# A nanobody interface on a SnoaL-like domain

A phenylalanine projecting from a helix was the landmark of the site studied here, on a SnoaL-like domain-containing protein from Sordariomycetes. The binder was a nanobody (VHH). All structures and binding effects described below were computed, and none was measured.

Target sequence: MHFSVLVNAAFASSALSMPSLASAIAPRQESACLTRAEAKDIVDIYVQLIANYTDDVCAKYCASNFVDRSDSINTFIFTPLREPTFATKEIFMSAQNANPPFPVVLDSIDAIDCEAVALHWHTTFGAANLPSKGITIIGTTKREGYAQINSLDVEFNSLI

Starting nanobody: QVQLQESGGGLVQAGDSLRLSCAASGRISSRWFMGWFRQAPGKEREFVAASGGVTLYADSVKGRFTISRNNAKNTVYLQMNSLKPEDTAVYYCVAAPPFIFLGGNPDDPNFYWGQGTQVTVSS

Residues were numbered sequentially along each chain, without an antibody numbering scheme. The landmark, target Phe76, met binder Phe33 of CDR1, Val54 of CDR2 and Leu102 of CDR3. CDR3 also paired its backbone with target Gly126 and Ala127, while framework Phe37 and Phe47 rested against target Ala127 and Ala128, respectively. Each mutant was made from, and compared with, the best design so far, termed the baseline.

## The loops around target Phe76

After Phe33Tyr in CDR1, predicted binding was on par with that of the baseline. The phenylalanine had leaned on target Phe76, whereas the tyrosine formed a hydrogen bond to its backbone. Nearby, binder Pro106 replaced Phe101 in packing against target Ala127. These exchanges apparently balanced, and the mutation was not kept.

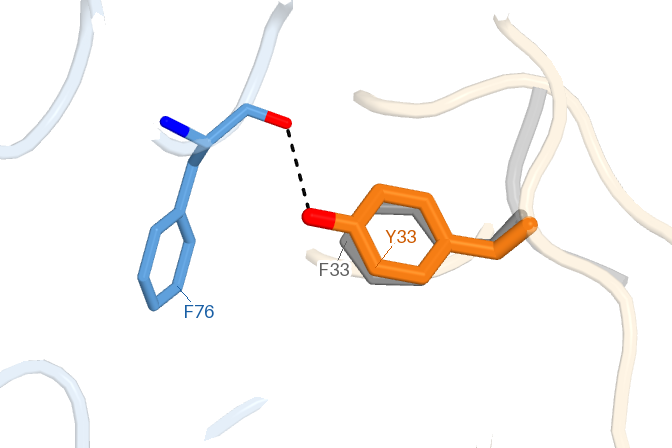
Phe33Tyr beside target Phe76, with the old side chain in gray, the new one in orange and the target in blue. In every panel, a dashed line is a polar contact in that particular model; the text counts only contacts that most of the models share.

Combining Gly52Ser, Gly53Arg and Leu56Pro in CDR2 with Gly103Ser in CDR3 seemed to hurt predicted binding severely. The original residues had only grazed the target, with both CDR2 glycines near target Phe78, and the mutant could not be placed reliably. Replacing glycines and introducing proline may have restricted the shapes available to the loops.

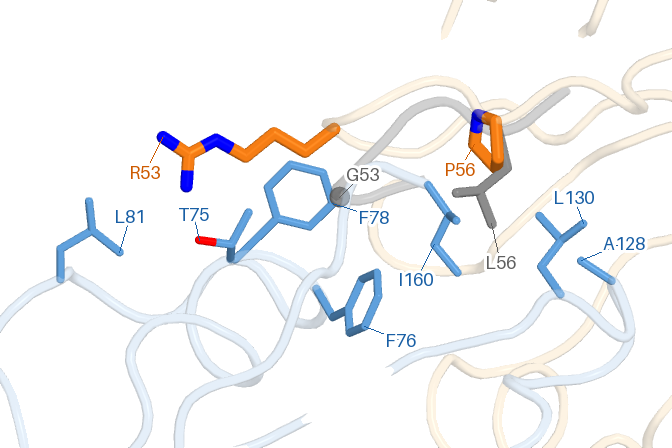
Gly53Arg and Leu56Pro laid onto the earlier pose, near target Phe76, Phe78, Ala128 and Leu130.

With Phe99His, Phe101Tyr, Gly103Pro and Gly104Tyr in CDR3, computed affinity worsened sharply. Binder Phe99 had nestled among target Ile73, Ile77, Phe86 and Asn99, and binder Phe101 had shared a backbone hydrogen bond with target Ala127. No dependable complex emerged. A polar histidine might have suited the largely hydrophobic patch poorly, although the other mutations could equally have distorted the loop.

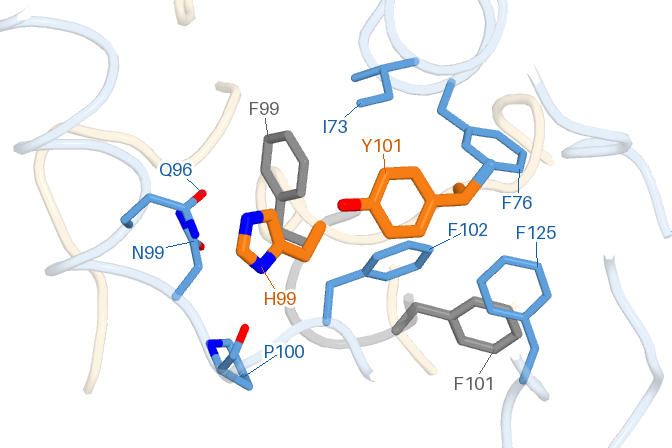
Phe99His and Phe101Tyr, with target residues including Ile73, Phe76, Asn99 and Phe125.

## The ends of CDR3

Ala96Gly, near the start of CDR3, amounted to a major predicted setback. The alanine had made no consistent contact with the target, yet its loss left the binding orientation uncertain. Contacts did not explain this result; the methyl group may have supported the loop internally, or glycine may have made it too flexible.

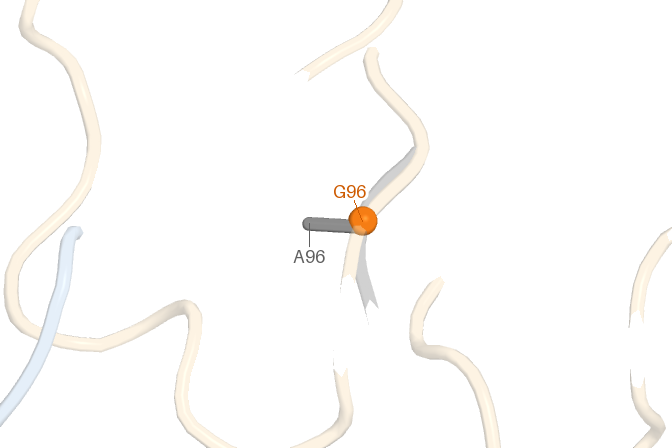
Ala96Gly laid onto the earlier pose, with no target residue close enough to be drawn.

The Phe111Leu mutant, altered at the other end of CDR3, was expected to bind about as tightly as the baseline. The ring had rested on target Ala127, which the smaller leucine only brushed. That packing therefore appeared to contribute little, and the starting design remained the baseline.

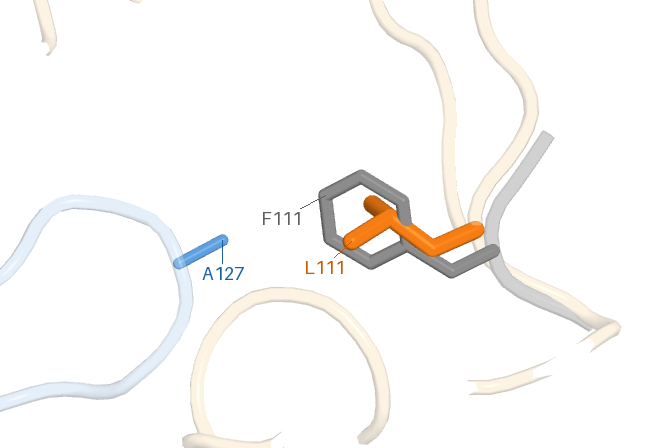
Phe111Leu beside target Ala127.

## CDR2 and the middle of CDR3

Modelled binding after Leu56Ile in CDR2 and Phe99Leu, Leu102Lys and Gly104Phe in CDR3 was far worse than that of the baseline. Binder Leu102 had lain against target Phe76, Phe102 and Phe125, with its backbone hydrogen-bonded to target Gly126. Burying a charged lysine among those rings would probably be costly, but the mutant gave no reliable arrangement and that mutation was not tested alone.

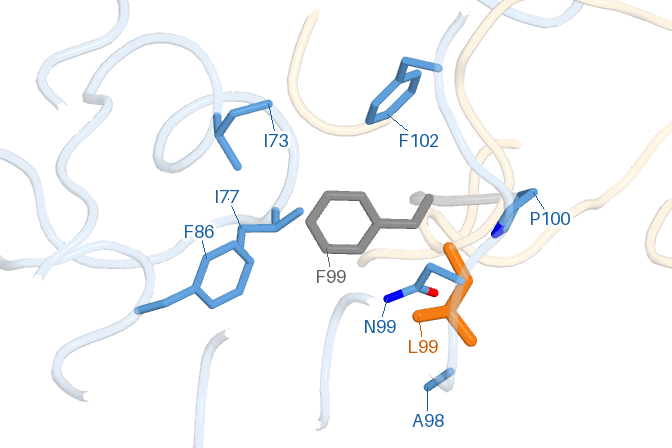
Phe99Leu laid onto the earlier pose, near target Ile73, Ile77, Phe86 and Asn99.

Gly53Arg alone appeared to do great harm to predicted binding. This CDR2 glycine had skimmed target Thr75, Phe76 and Phe78, and with arginine the nanobody found no convincing placement. The position may have needed either the small size of glycine or its backbone freedom. This mutation could also have sufficed for the earlier loss in the combination containing it.

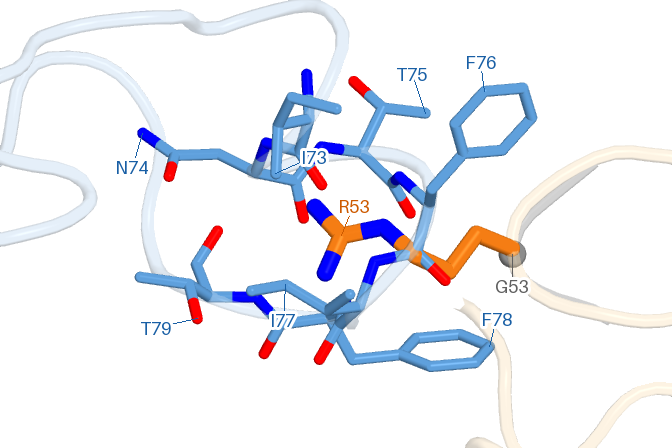
Gly53Arg laid onto the earlier pose, beside the target stretch from Ile73 to Thr79.

For Tyr57Phe in CDR2 together with Phe99Tyr, Gly103Asn and Phe111Tyr in CDR3, predicted affinity fell steeply. Binder Tyr57 had made only glancing contact with target Leu130, and the new contacts could not be established. An added hydroxyl at binder position 99 might have been hard to accommodate beside the target isoleucines, though the individual effects were inseparable.

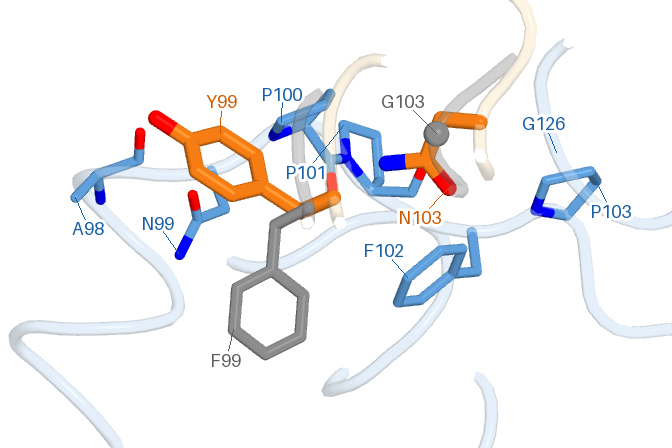
Phe99Tyr and Gly103Asn laid onto the earlier pose, near target Asn99, Pro100, Phe102 and Gly126.

Taken together, Phe33Tyr in CDR1 and Phe99Leu, Gly103Thr and Asn110Gly in CDR3 were a predicted improvement, and this mutant became the baseline. Where glycine had scarcely reached the target, Thr103 packed against target Pro100 and Phe102 and hydrogen-bonded to the Pro100 backbone. Binder Tyr33 both touched target Phe76 and bonded to its backbone, while Leu99 kept target Ile77, Phe86 and Asn99 but lost Ile73. Binder position 110 still made no stable contact, and Arg31 lost its hydrogen bond to the backbone of target Ile77. Filling the space at binder position 103 was a plausible source of the gain, but no single mutation could be credited.

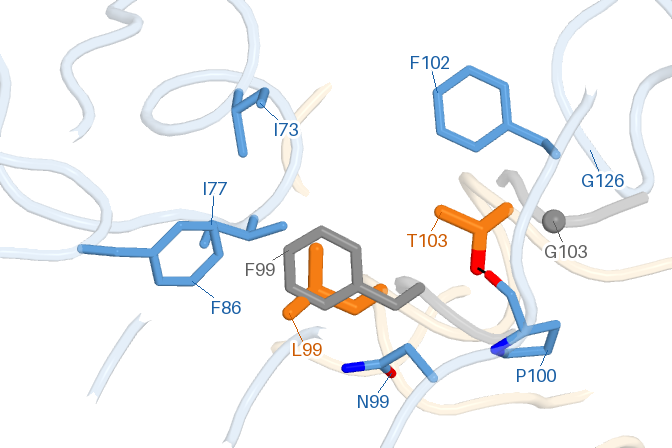
Phe99Leu and Gly103Thr, with target residues including Ile77, Phe86, Pro100 and Phe102.

A mutant carrying Gly53Tyr and Val54Asn in CDR2 and Phe101Trp and Pro106Ile in CDR3 was predicted to bind much more loosely than the baseline. Tyr53 reached target Thr75, Phe76 and Leu159, and Ile106 preserved contact with target Ala127. However, Asn54 and Trp101 both gave up packing against target Phe76, and Tyr33 lost its hydrogen bond there. Binder Leu56 and Leu99 also parted from target Leu130 and Phe86, respectively. The added bulk may have created contacts at the expense of the overall fit.

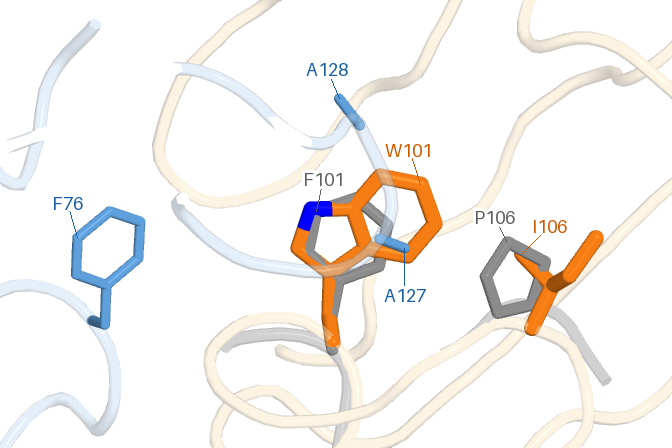
Phe101Trp and Pro106Ile beside target Phe76, Ala127 and Ala128.

Computed binding after Leu56Asn in CDR2 was far weaker than that of the baseline. The leucine had lain against target Leu130, whereas the mutant had no well-defined bound position. Because asparagine is similar in size but polar, the result suggested a need for hydrophobic character here.

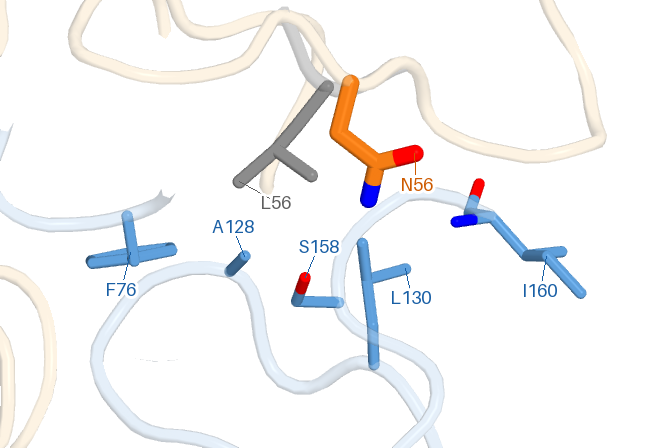
Leu56Asn laid onto the earlier pose, near target Ala128, Leu130, Ser158 and Ile160.

## The aromatic cluster of the target

The Tyr33Thr mutation in CDR1 seemed to help predicted binding and was carried forward. Threonine made no lasting target contact, giving up both the packing and the hydrogen bond at target Phe76. Elsewhere, binder Leu99 gained target Ile73 and Thr103 gained target Phe125, while Phe101 lost its backbone bond to target Ala127 and its contact with Ala128. The smaller residue may have let CDR3 settle differently, although these mixed changes did not fully explain the gain.

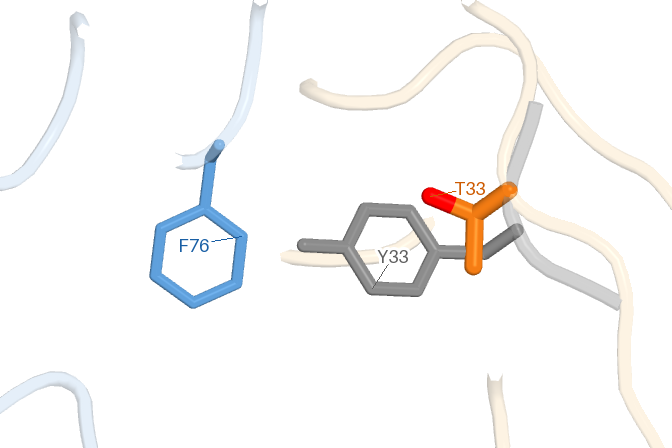
Tyr33Thr beside target Phe76.

With Thr103Phe in CDR3, modelled affinity improved, giving a new baseline. Phenylalanine surrendered the hydrogen bond to the backbone of target Pro100, retained target Phe102 and Phe125, and extended to target Ile73. In this nonpolar setting, a broad ring was apparently worth more than the polar interaction it replaced.

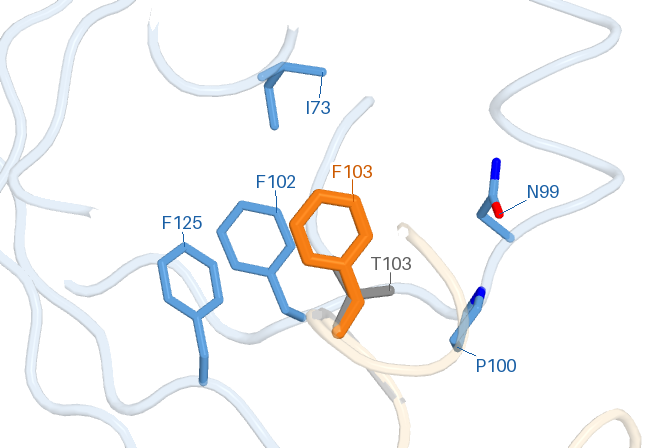
Thr103Phe among target Ile73, Asn99, Pro100, Phe102 and Phe125.

## The flanks of the aromatic cluster

Pro98Met in CDR3 represented a large setback in predicted binding. Proline had rested against target Ile77, and methionine kept that contact while adding target Phe78. The contacts thus offered no explanation; the loop may have depended on the backbone constraint of proline.

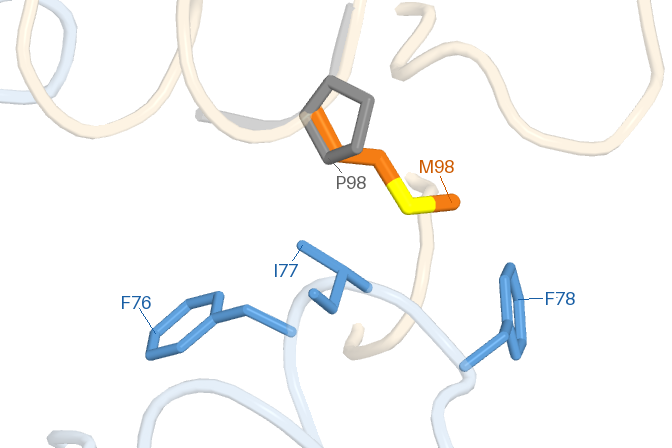
Pro98Met beside target Phe76, Ile77 and Phe78.

The CDR2 mutant Leu56Ile was expected to bind on par with the baseline and was not retained. In this baseline the leucine only skirted target Ala128, Ser158 and Ile160, whereas isoleucine packed against target Leu130. Tolerance of isoleucine, set against the loss with asparagine, was consistent with a preference for an aliphatic side chain.

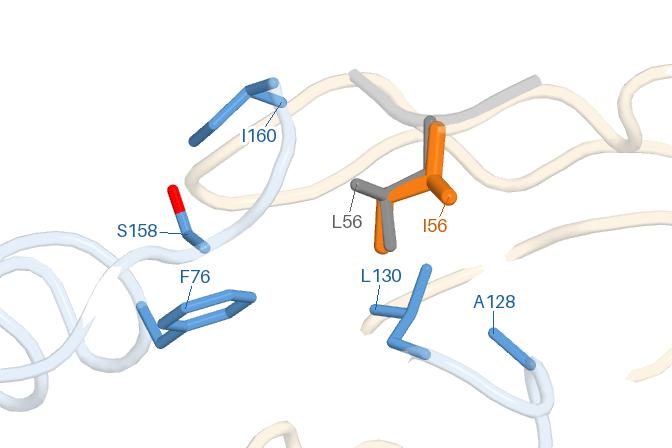
Leu56Ile near target Phe76, Ala128, Leu130, Ser158 and Ile160.

After Arg31Asn in CDR1, Gly53Glu and Val54Gly in CDR2, and Phe103Gly in CDR3, predicted binding was much poorer than that of the baseline. Binder Arg31 had bonded to the backbone of target Ile77 and lain against Phe78, Val54 had touched target Phe76, and Phe103 had met the aromatic cluster. No trustworthy complex was obtained. Lost packing and the replacement of Gly53 were both plausible causes.

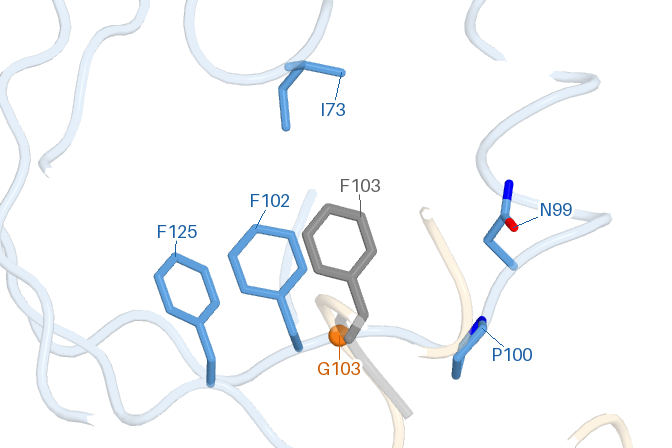
Phe103Gly, with target Ile73, Asn99, Pro100, Phe102 and Phe125.

Pro98Tyr in CDR3 appeared to damage computed binding heavily. Tyrosine kept the proline's contact with target Ile77 and added Phe76 and Phe78, while binder Arg31 lost its packing against target Phe78. As with methionine, broader contact accompanied a worse outcome, again suggesting that the compact, rigid proline helped shape the loop.

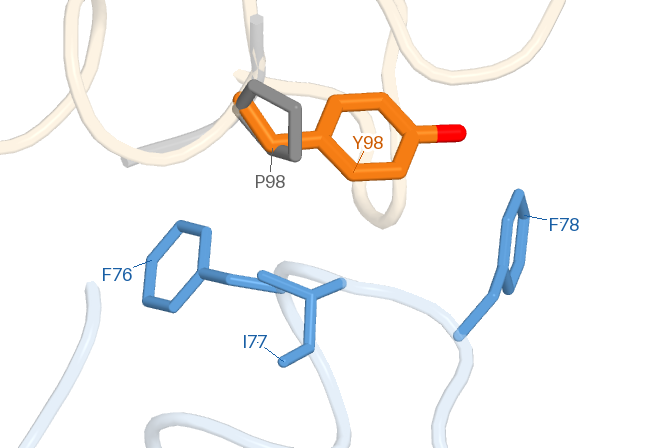
Pro98Tyr beside target Phe76, Ile77 and Phe78.

## The interface as a whole

The best design was the baseline established by Thr103Phe. It differed from the start by Phe33Thr, Phe99Leu, Gly103Phe and Asn110Gly, and was predicted to bind far better, with a confidently modelled interface.

Final nanobody: QVQLQESGGGLVQAGDSLRLSCAASGRISSRWTMGWFRQAPGKEREFVAASGGVTLYADSVKGRFTISRNNAKNTVYLQMNSLKPEDTAVYYCVAAPPLIFLFGNPDDPGFYWGQGTQVTVSS

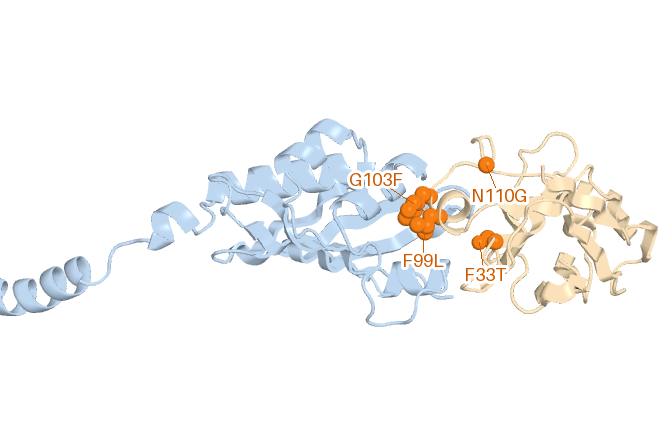
The final complex, with the target in pale blue, the binder in pale orange and the side chains that differ from the start as orange spheres.

The predictions favored a hydrophobic CDR3 as the core of the interface. Binder Leu99 met target Ile73, Ile77 and Asn99; Ile100 met target Pro100; Leu102 met target Phe76 and Phe125; and an aromatic residue at 103 spanned target Ile73, Phe102 and Phe125. Backbone hydrogen bonds joined binder Leu102 and Gly104 to target Gly126 and Ala127, in a loop also flanked by framework Phe37 and Phe47. Binder Arg31 and Val54 engaged the target stretch from Phe76 to Phe78.

Around this core, the predictions favored a binder with threonine over tyrosine at 33, glycine at 53, leucine or isoleucine at 56, alanine at 96 and proline at 98, while either phenylalanine or leucine served at 111. They argued against arginine at 53, asparagine at 56, glycine at 96 and large residues at 98, even when the latter added contacts. Polar or charged residues at binder positions 99 and 102 also looked best avoided, although that inference rested only on combined mutations.